# Tuning a minibinder against a Caulobacter OmpA-like domain-containing protein

Target sequence: MQRRTFIIGTAALSAIPALASAEAGWSPPLIIRFAPGSAEIDRHAVGQLEGFKAAFEARANPRNGDSIRVTGHMDEAERRQNLRDLPQQRADAVVEALADLGMQRGRARARRSLDRLVDVAGPSADNRVVLLSWRVAS

Starting binder, 68 residues: SDEELRKEALKLAEKLKKKSEEKVKKAGGAERNMAINYLLWVPIAEKNFKEAGISPLEIMILKKALAL

The predicted pose of the binder on its target:
């Protein structure tokens, strides 16, 4: 009949600072996923970015400083391989993909985070991500 | 399973949409702006849930957004 609730809401996910970004008028994040060790933007990710860009531009007002925050992450396996530039490379790749789609430069700002999104000691598709949030102020 | 997570994600997204619609009607200032941002985000999320694999991370994002 009903599967149990233990599948969802692990304590590890509650320690994700990037998800609190919705508090300051930032959107919940869009998740772009990456293969291990890669910063490549695949065709599916381009489609995600197209939709995100269109929604942002339909509402954004340049006079209010509306913007997109782009935060790159890595998994623990990548950290052990000393791929410490990978989070920034992922974020930069997403910003460049948005620019290639026609977004005005300066609207999206790339940054890295050393925070794990999920508490997994090895490879994790949920840690190999870029998180995008927009801010549309009044 | 993936299908169960997808159904839950879509259900939570519908709750977030309805809560945000009420806030756009009733709230002002920063609370209203946040609700507008959620309403712009929901269709993007729903498309991603239908086309991609779902993980607990997406569920957590929705639950955090609903808590705010």

The binder's helix 2 lies against target P28, A55, R59 and W134, while helix 3 and the preceding loop meet target I31, R33 and D126. All structures and binding outcomes here are computed, not measured.

## 1. Position 48

With N to E at position 48, the interface is predicted to become stronger. On helix 2, asparagine only rests against target Q48. Glutamate keeps that contact and hydrogen-bonds to target H44 and Q48, probably helped by its longer reach. This candidate becomes the working design.

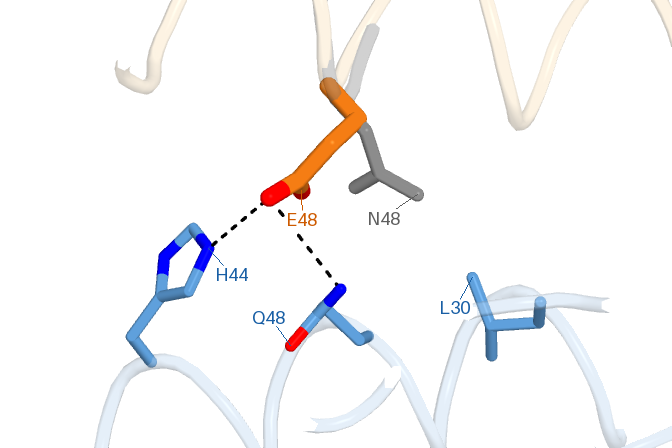
N to E at position 48, with the old side chain gray, the new one orange, and target L30, H44 and Q48 blue. Here and below, any dashes link polar atoms that lie close in one sampled model; some don't hold up in repeat predictions, and the text doesn't count them.

## 2. Position 37

Once N to D at position 37 is introduced, modelled binding becomes far tighter. This helix 2 residue keeps its hydrogen bond to target W134, trades backbone bonds at target G25 and V136 for one at A60, and now packs against R59 and V136. A negative charge plausibly suits the nearby arginine. The change is kept.

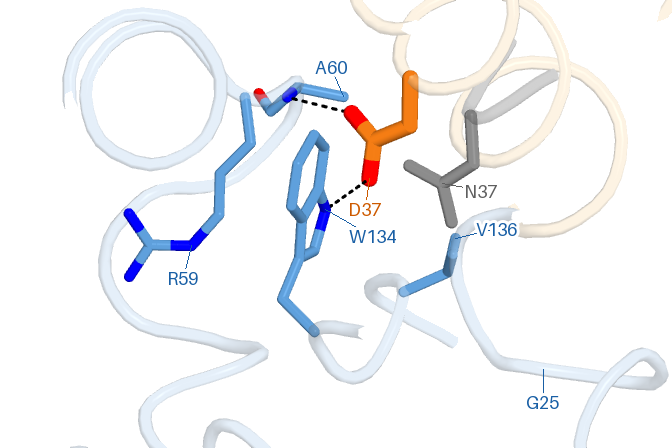
N to D at position 37, among target R59, A60, W134 and V136.

## 3. Positions 58 and 65

The candidate with E to D at position 58 and A to Y at position 65 shows better predicted binding. On helix 3, the shorter acid keeps the salt bridge to target R33, leaves I31, and no longer sits near the like-charged D126. Alanine only grazes target P28, whereas tyrosine covers S27, P28 and P29. Either change could be responsible, and both carry forward.

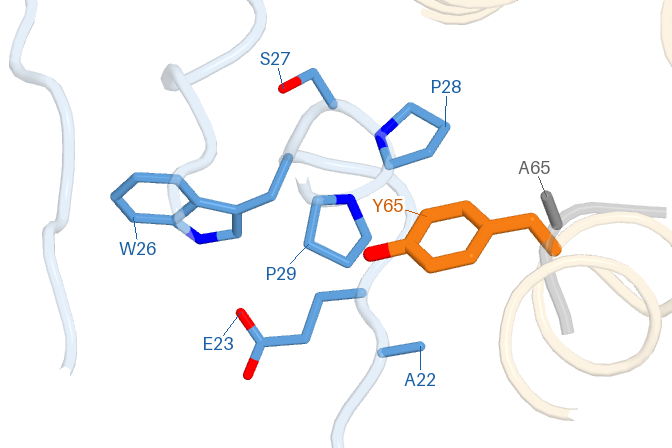
A to Y at position 65, beside target S27, P28 and P29.

## 4. Position 54

With I to A at position 54, predicted binding falls sharply. This loop isoleucine has no consistent target contact, yet the alanine candidate cannot be placed reliably on the target. The contacts don't explain the loss, and the change is dropped.

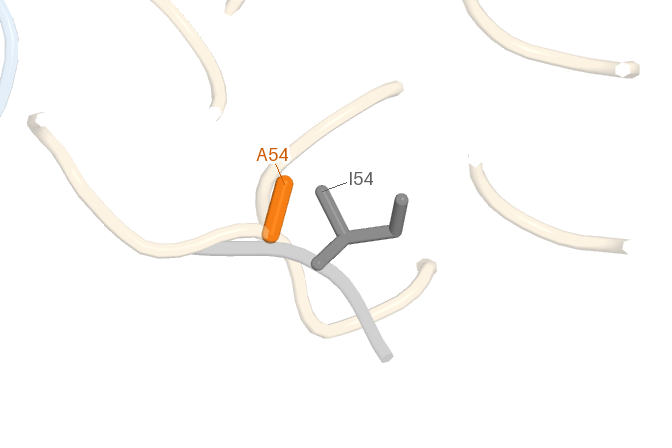
I to A at position 54, with no target residue near enough to draw.

## 5. Position 38

After Y to I at position 38, computed binding improves. Both side chains pack against target P28 from helix 2. Nearby, binder N33 gains a hydrogen bond to target N61, and binder M34 gains packing with target G25 and W26, though some contacts elsewhere are lost. The smaller residue may let the helix settle differently. It joins the working design.

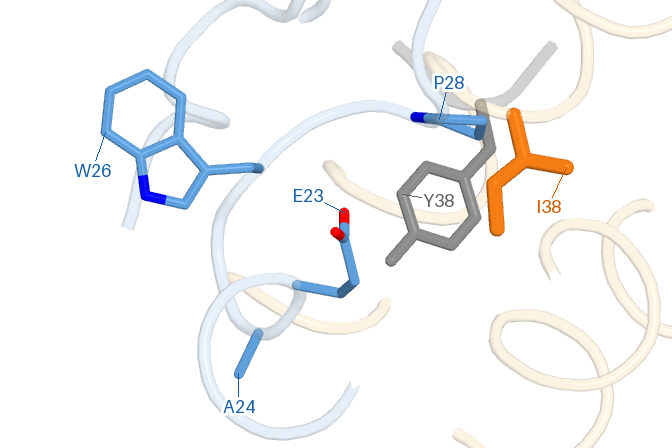
Y to I at position 38, near target W26 and P28.

## 6. Positions 34 and 54

Against the working design, M to R at position 34 plus I to A at position 54 is predicted to be equivalent. Methionine's packing with target G25, W26 and V136 gives way to a glancing contact with A22, and the binder shifts. Binder position 54 still has no stable partner, and why alanine is tolerated here but not alone is unclear. Neither change is kept.

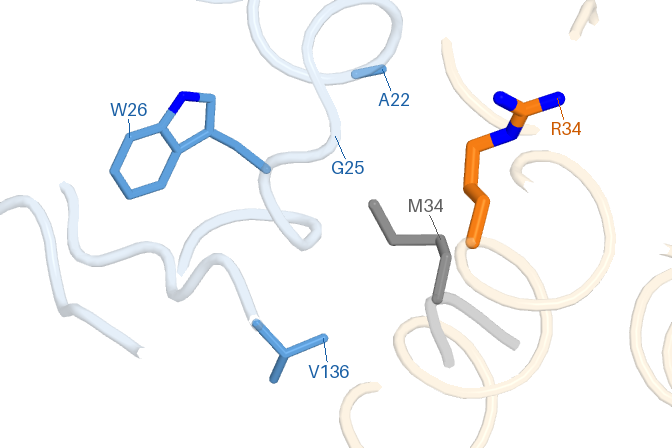
M to R at position 34, with target A22, G25, W26 and V136.

## 7. Positions 56 and 63

Under P to N at position 56 and K to V at position 63, the modelled interface is neither stronger nor weaker. Both helix 3 positions look peripheral: either residue at 56 just brushes target D126, and valine skims target T5 where lysine has no regular contact. Neither carries forward.

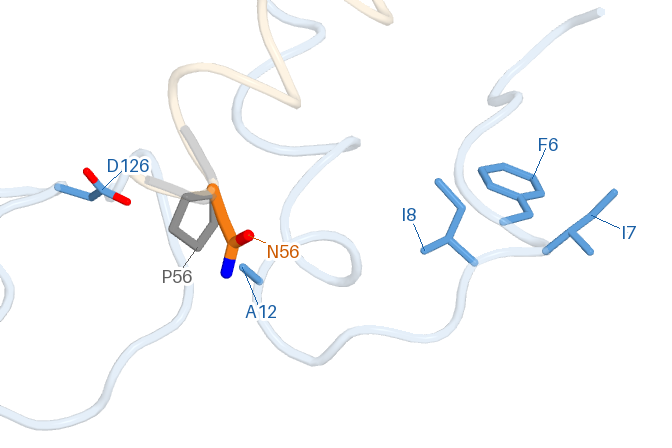
P to N at position 56, near target A12 and D126.

## 8. Position 30

Introducing A to T at position 30 is expected to leave binding about as tight. Both residues lean on target S138 from helix 2, and threonine's hydroxyl finds no hydrogen bond to the target. Alanine stays.

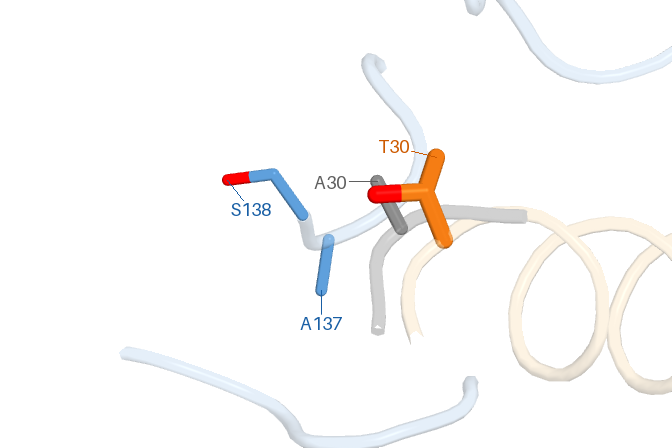
A to T at position 30, beside target A137 and S138.

## 9. Position 36

The candidate with I to Q at position 36 shows unchanged predicted binding. This helix 2 residue swaps packing against target A60 for a hydrogen bond to N61, while binder D37 loses its contacts with target R59 and A60. Gains and losses may cancel, and isoleucine is retained.

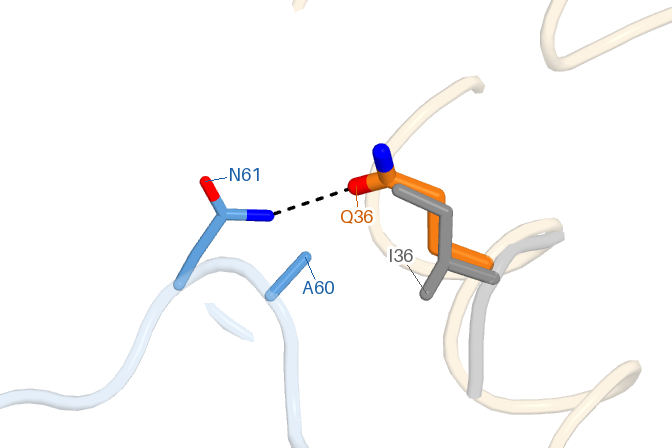
I to Q at position 36, next to target A60 and N61.

## 10. Position 64

With K to I at position 64, computed binding stays level. Isoleucine keeps this helix 3 position's contact with target E23 and adds L19. Lysine makes no salt bridge to that glutamate, which may be why its charge is dispensable. The change is not adopted.

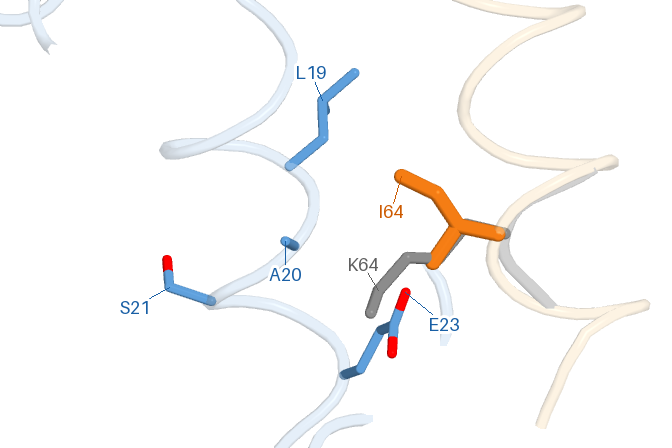
K to I at position 64, with target L19 and E23.

## 11. Position 30

After A to Q at position 30, predicted binding remains comparable. Glutamine still touches target S138 and adds a hydrogen bond to the V136 backbone, but binder D37 loses its packing against that valine. The working design keeps alanine.

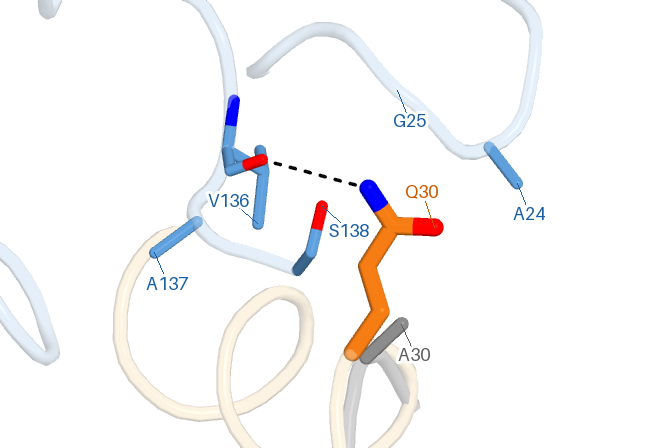
A to Q at position 30, near target V136 and S138.

## 12. Position 36

I to L at position 36 is modelled as equivalent to the working design. Isoleucine sits against target A60, while leucine only grazes A60 and N61. Binder D37 again loses target R59 and A60, and binder L40 picks up target W134, perhaps in compensation. Isoleucine stays.

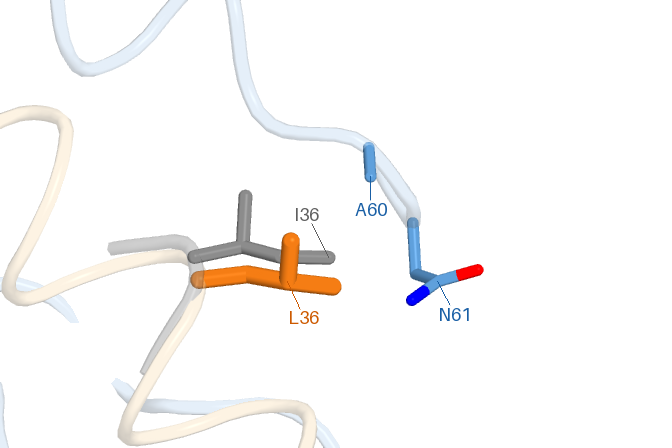
I to L at position 36, beside target A60 and N61.

## 13. Position 57

Under L to F at position 57, the predicted interface is about as strong. On helix 3, the ring keeps target I31 and L117 and reaches I16, L19 and L131. However, the backbone hydrogen bond to target D126 goes, as do binder S55's bonds to target R33 and D126. Extra hydrophobic contact seems to offset lost polar contact, and leucine is retained.

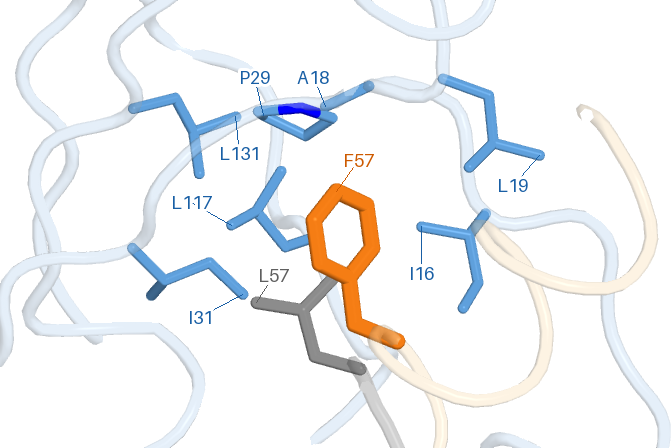
L to F at position 57, among target I16, L19, I31, L117 and L131.

## 14. Position 37

Once D to N at position 37 is introduced, predicted binding becomes far weaker. Asparagine returns to the backbone of target G25 and V136, giving up R59, A60 and W134, and the binder shifts. This mirrors candidate 2 and suggests that the carboxylate helps seat helix 2. Aspartate stays.

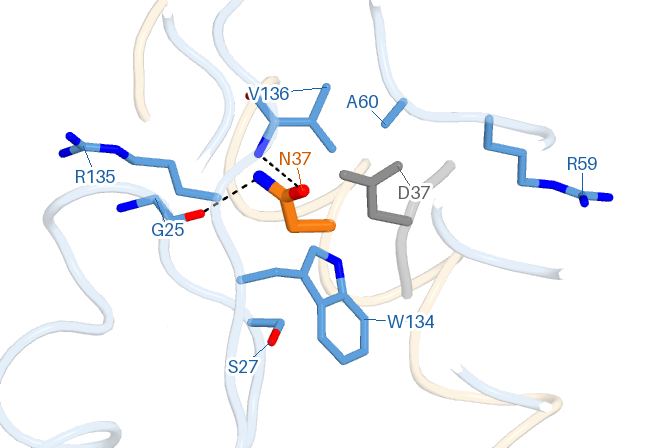
D to N at position 37, with target G25, R59, A60, W134 and V136.

## 15. Positions 44 and 58

The candidate with I to M at position 44 and D to Q at position 58 shows similar computed binding. On helix 2, methionine extends the contact with target G51 to F52 and A55. Neutral glutamine forfeits the salt bridge to target R33. The effects may cancel or both be small, and neither change is kept.

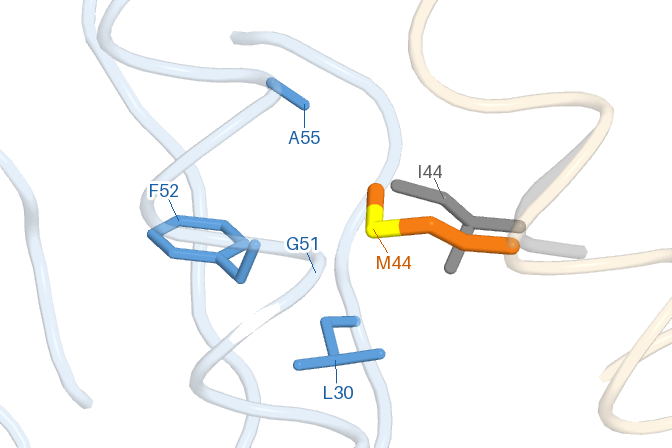
I to M at position 44, near target G51, F52 and A55.

## 16. Position 65

With Y to L at position 65, modelled binding holds level. Leucine keeps target P28 but loses tyrosine's packing with E23 and S27 and its backbone hydrogen bonds to W26 and S27. Covering the proline may be enough. Tyrosine remains.

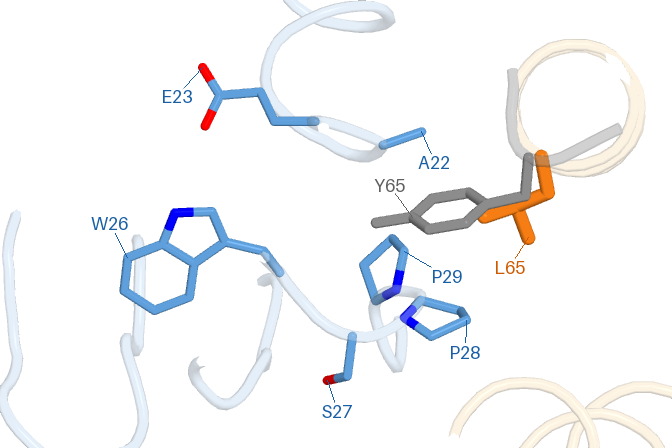
Y to L at position 65, beside target E23, W26, S27 and P28.

## 17. Positions 2 and 63

After D to S at position 2 and K to E at position 63, predicted binding remains comparable. Position 2, on helix 1, has no lasting target contact either way. Glutamate, unlike lysine, rests on target F6, with no evident benefit. Both changes are left out.

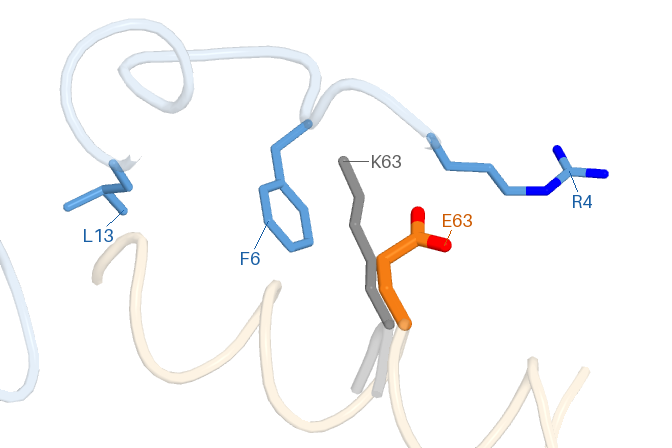
K to E at position 63, with target R4, F6 and L13.

## 18. Position 48

Compared with the working design, E to T at position 48 is predicted to bind worse. Threonine loses the hydrogen bonds to target H44 and Q48 and scarcely reaches the latter, while contacts along helix 2 rearrange. Like asparagine, it is shorter than glutamate and uncharged, so reach or charge could matter. Glutamate stays.

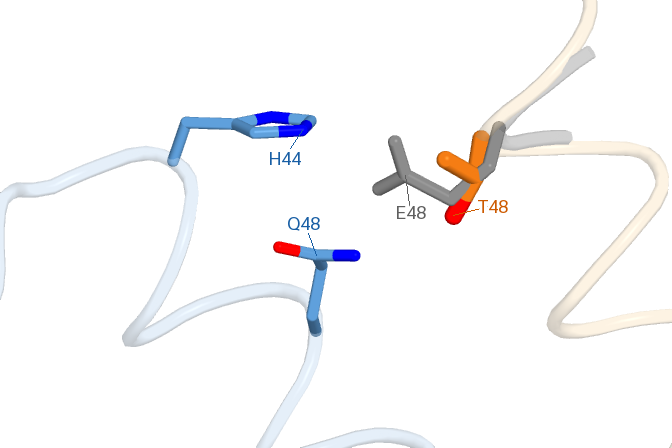
E to T at position 48, facing target H44 and Q48.

## What this target wants

The best design is candidate 5: SDEELRKEALKLAEKLKKKSEEKVKKAGGAERNMAIDILLWVPIAEKEFKEAGISPLDIMILKKYLAL

It carries E48, D37, D58, Y65 and I38, and is predicted to bind far better than the start, with a confidently modelled interface.

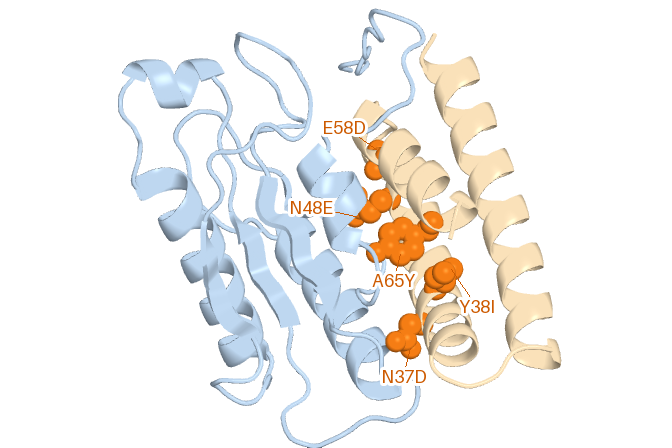
The whole final complex, with the target pale blue, the binder pale orange, and side chains that differ from the start as orange spheres.

The predictions most clearly favor two acids on binder helix 2: aspartate at 37, by target R59 and W134, and glutamate at 48, reaching target H44 and Q48. They also prefer isoleucine to tyrosine at 38.

Binder W41, L57, I61 and Y65 cover the hydrophobic stretch around target P28, P29 and I31. Phenylalanine serves equally at 57 and leucine at 65, while 41 and 61 are untested. Binder D58 pairs with target R33, though its own contribution is never isolated.

The substitutions to avoid, by these predictions, are asparagine at 37, short neutral residues at 48, and alanine at 54 on its own. The alternatives tried at binder positions 30, 36, 56, 63 and 64 are tolerated but bring no predicted gain, even where they add contacts.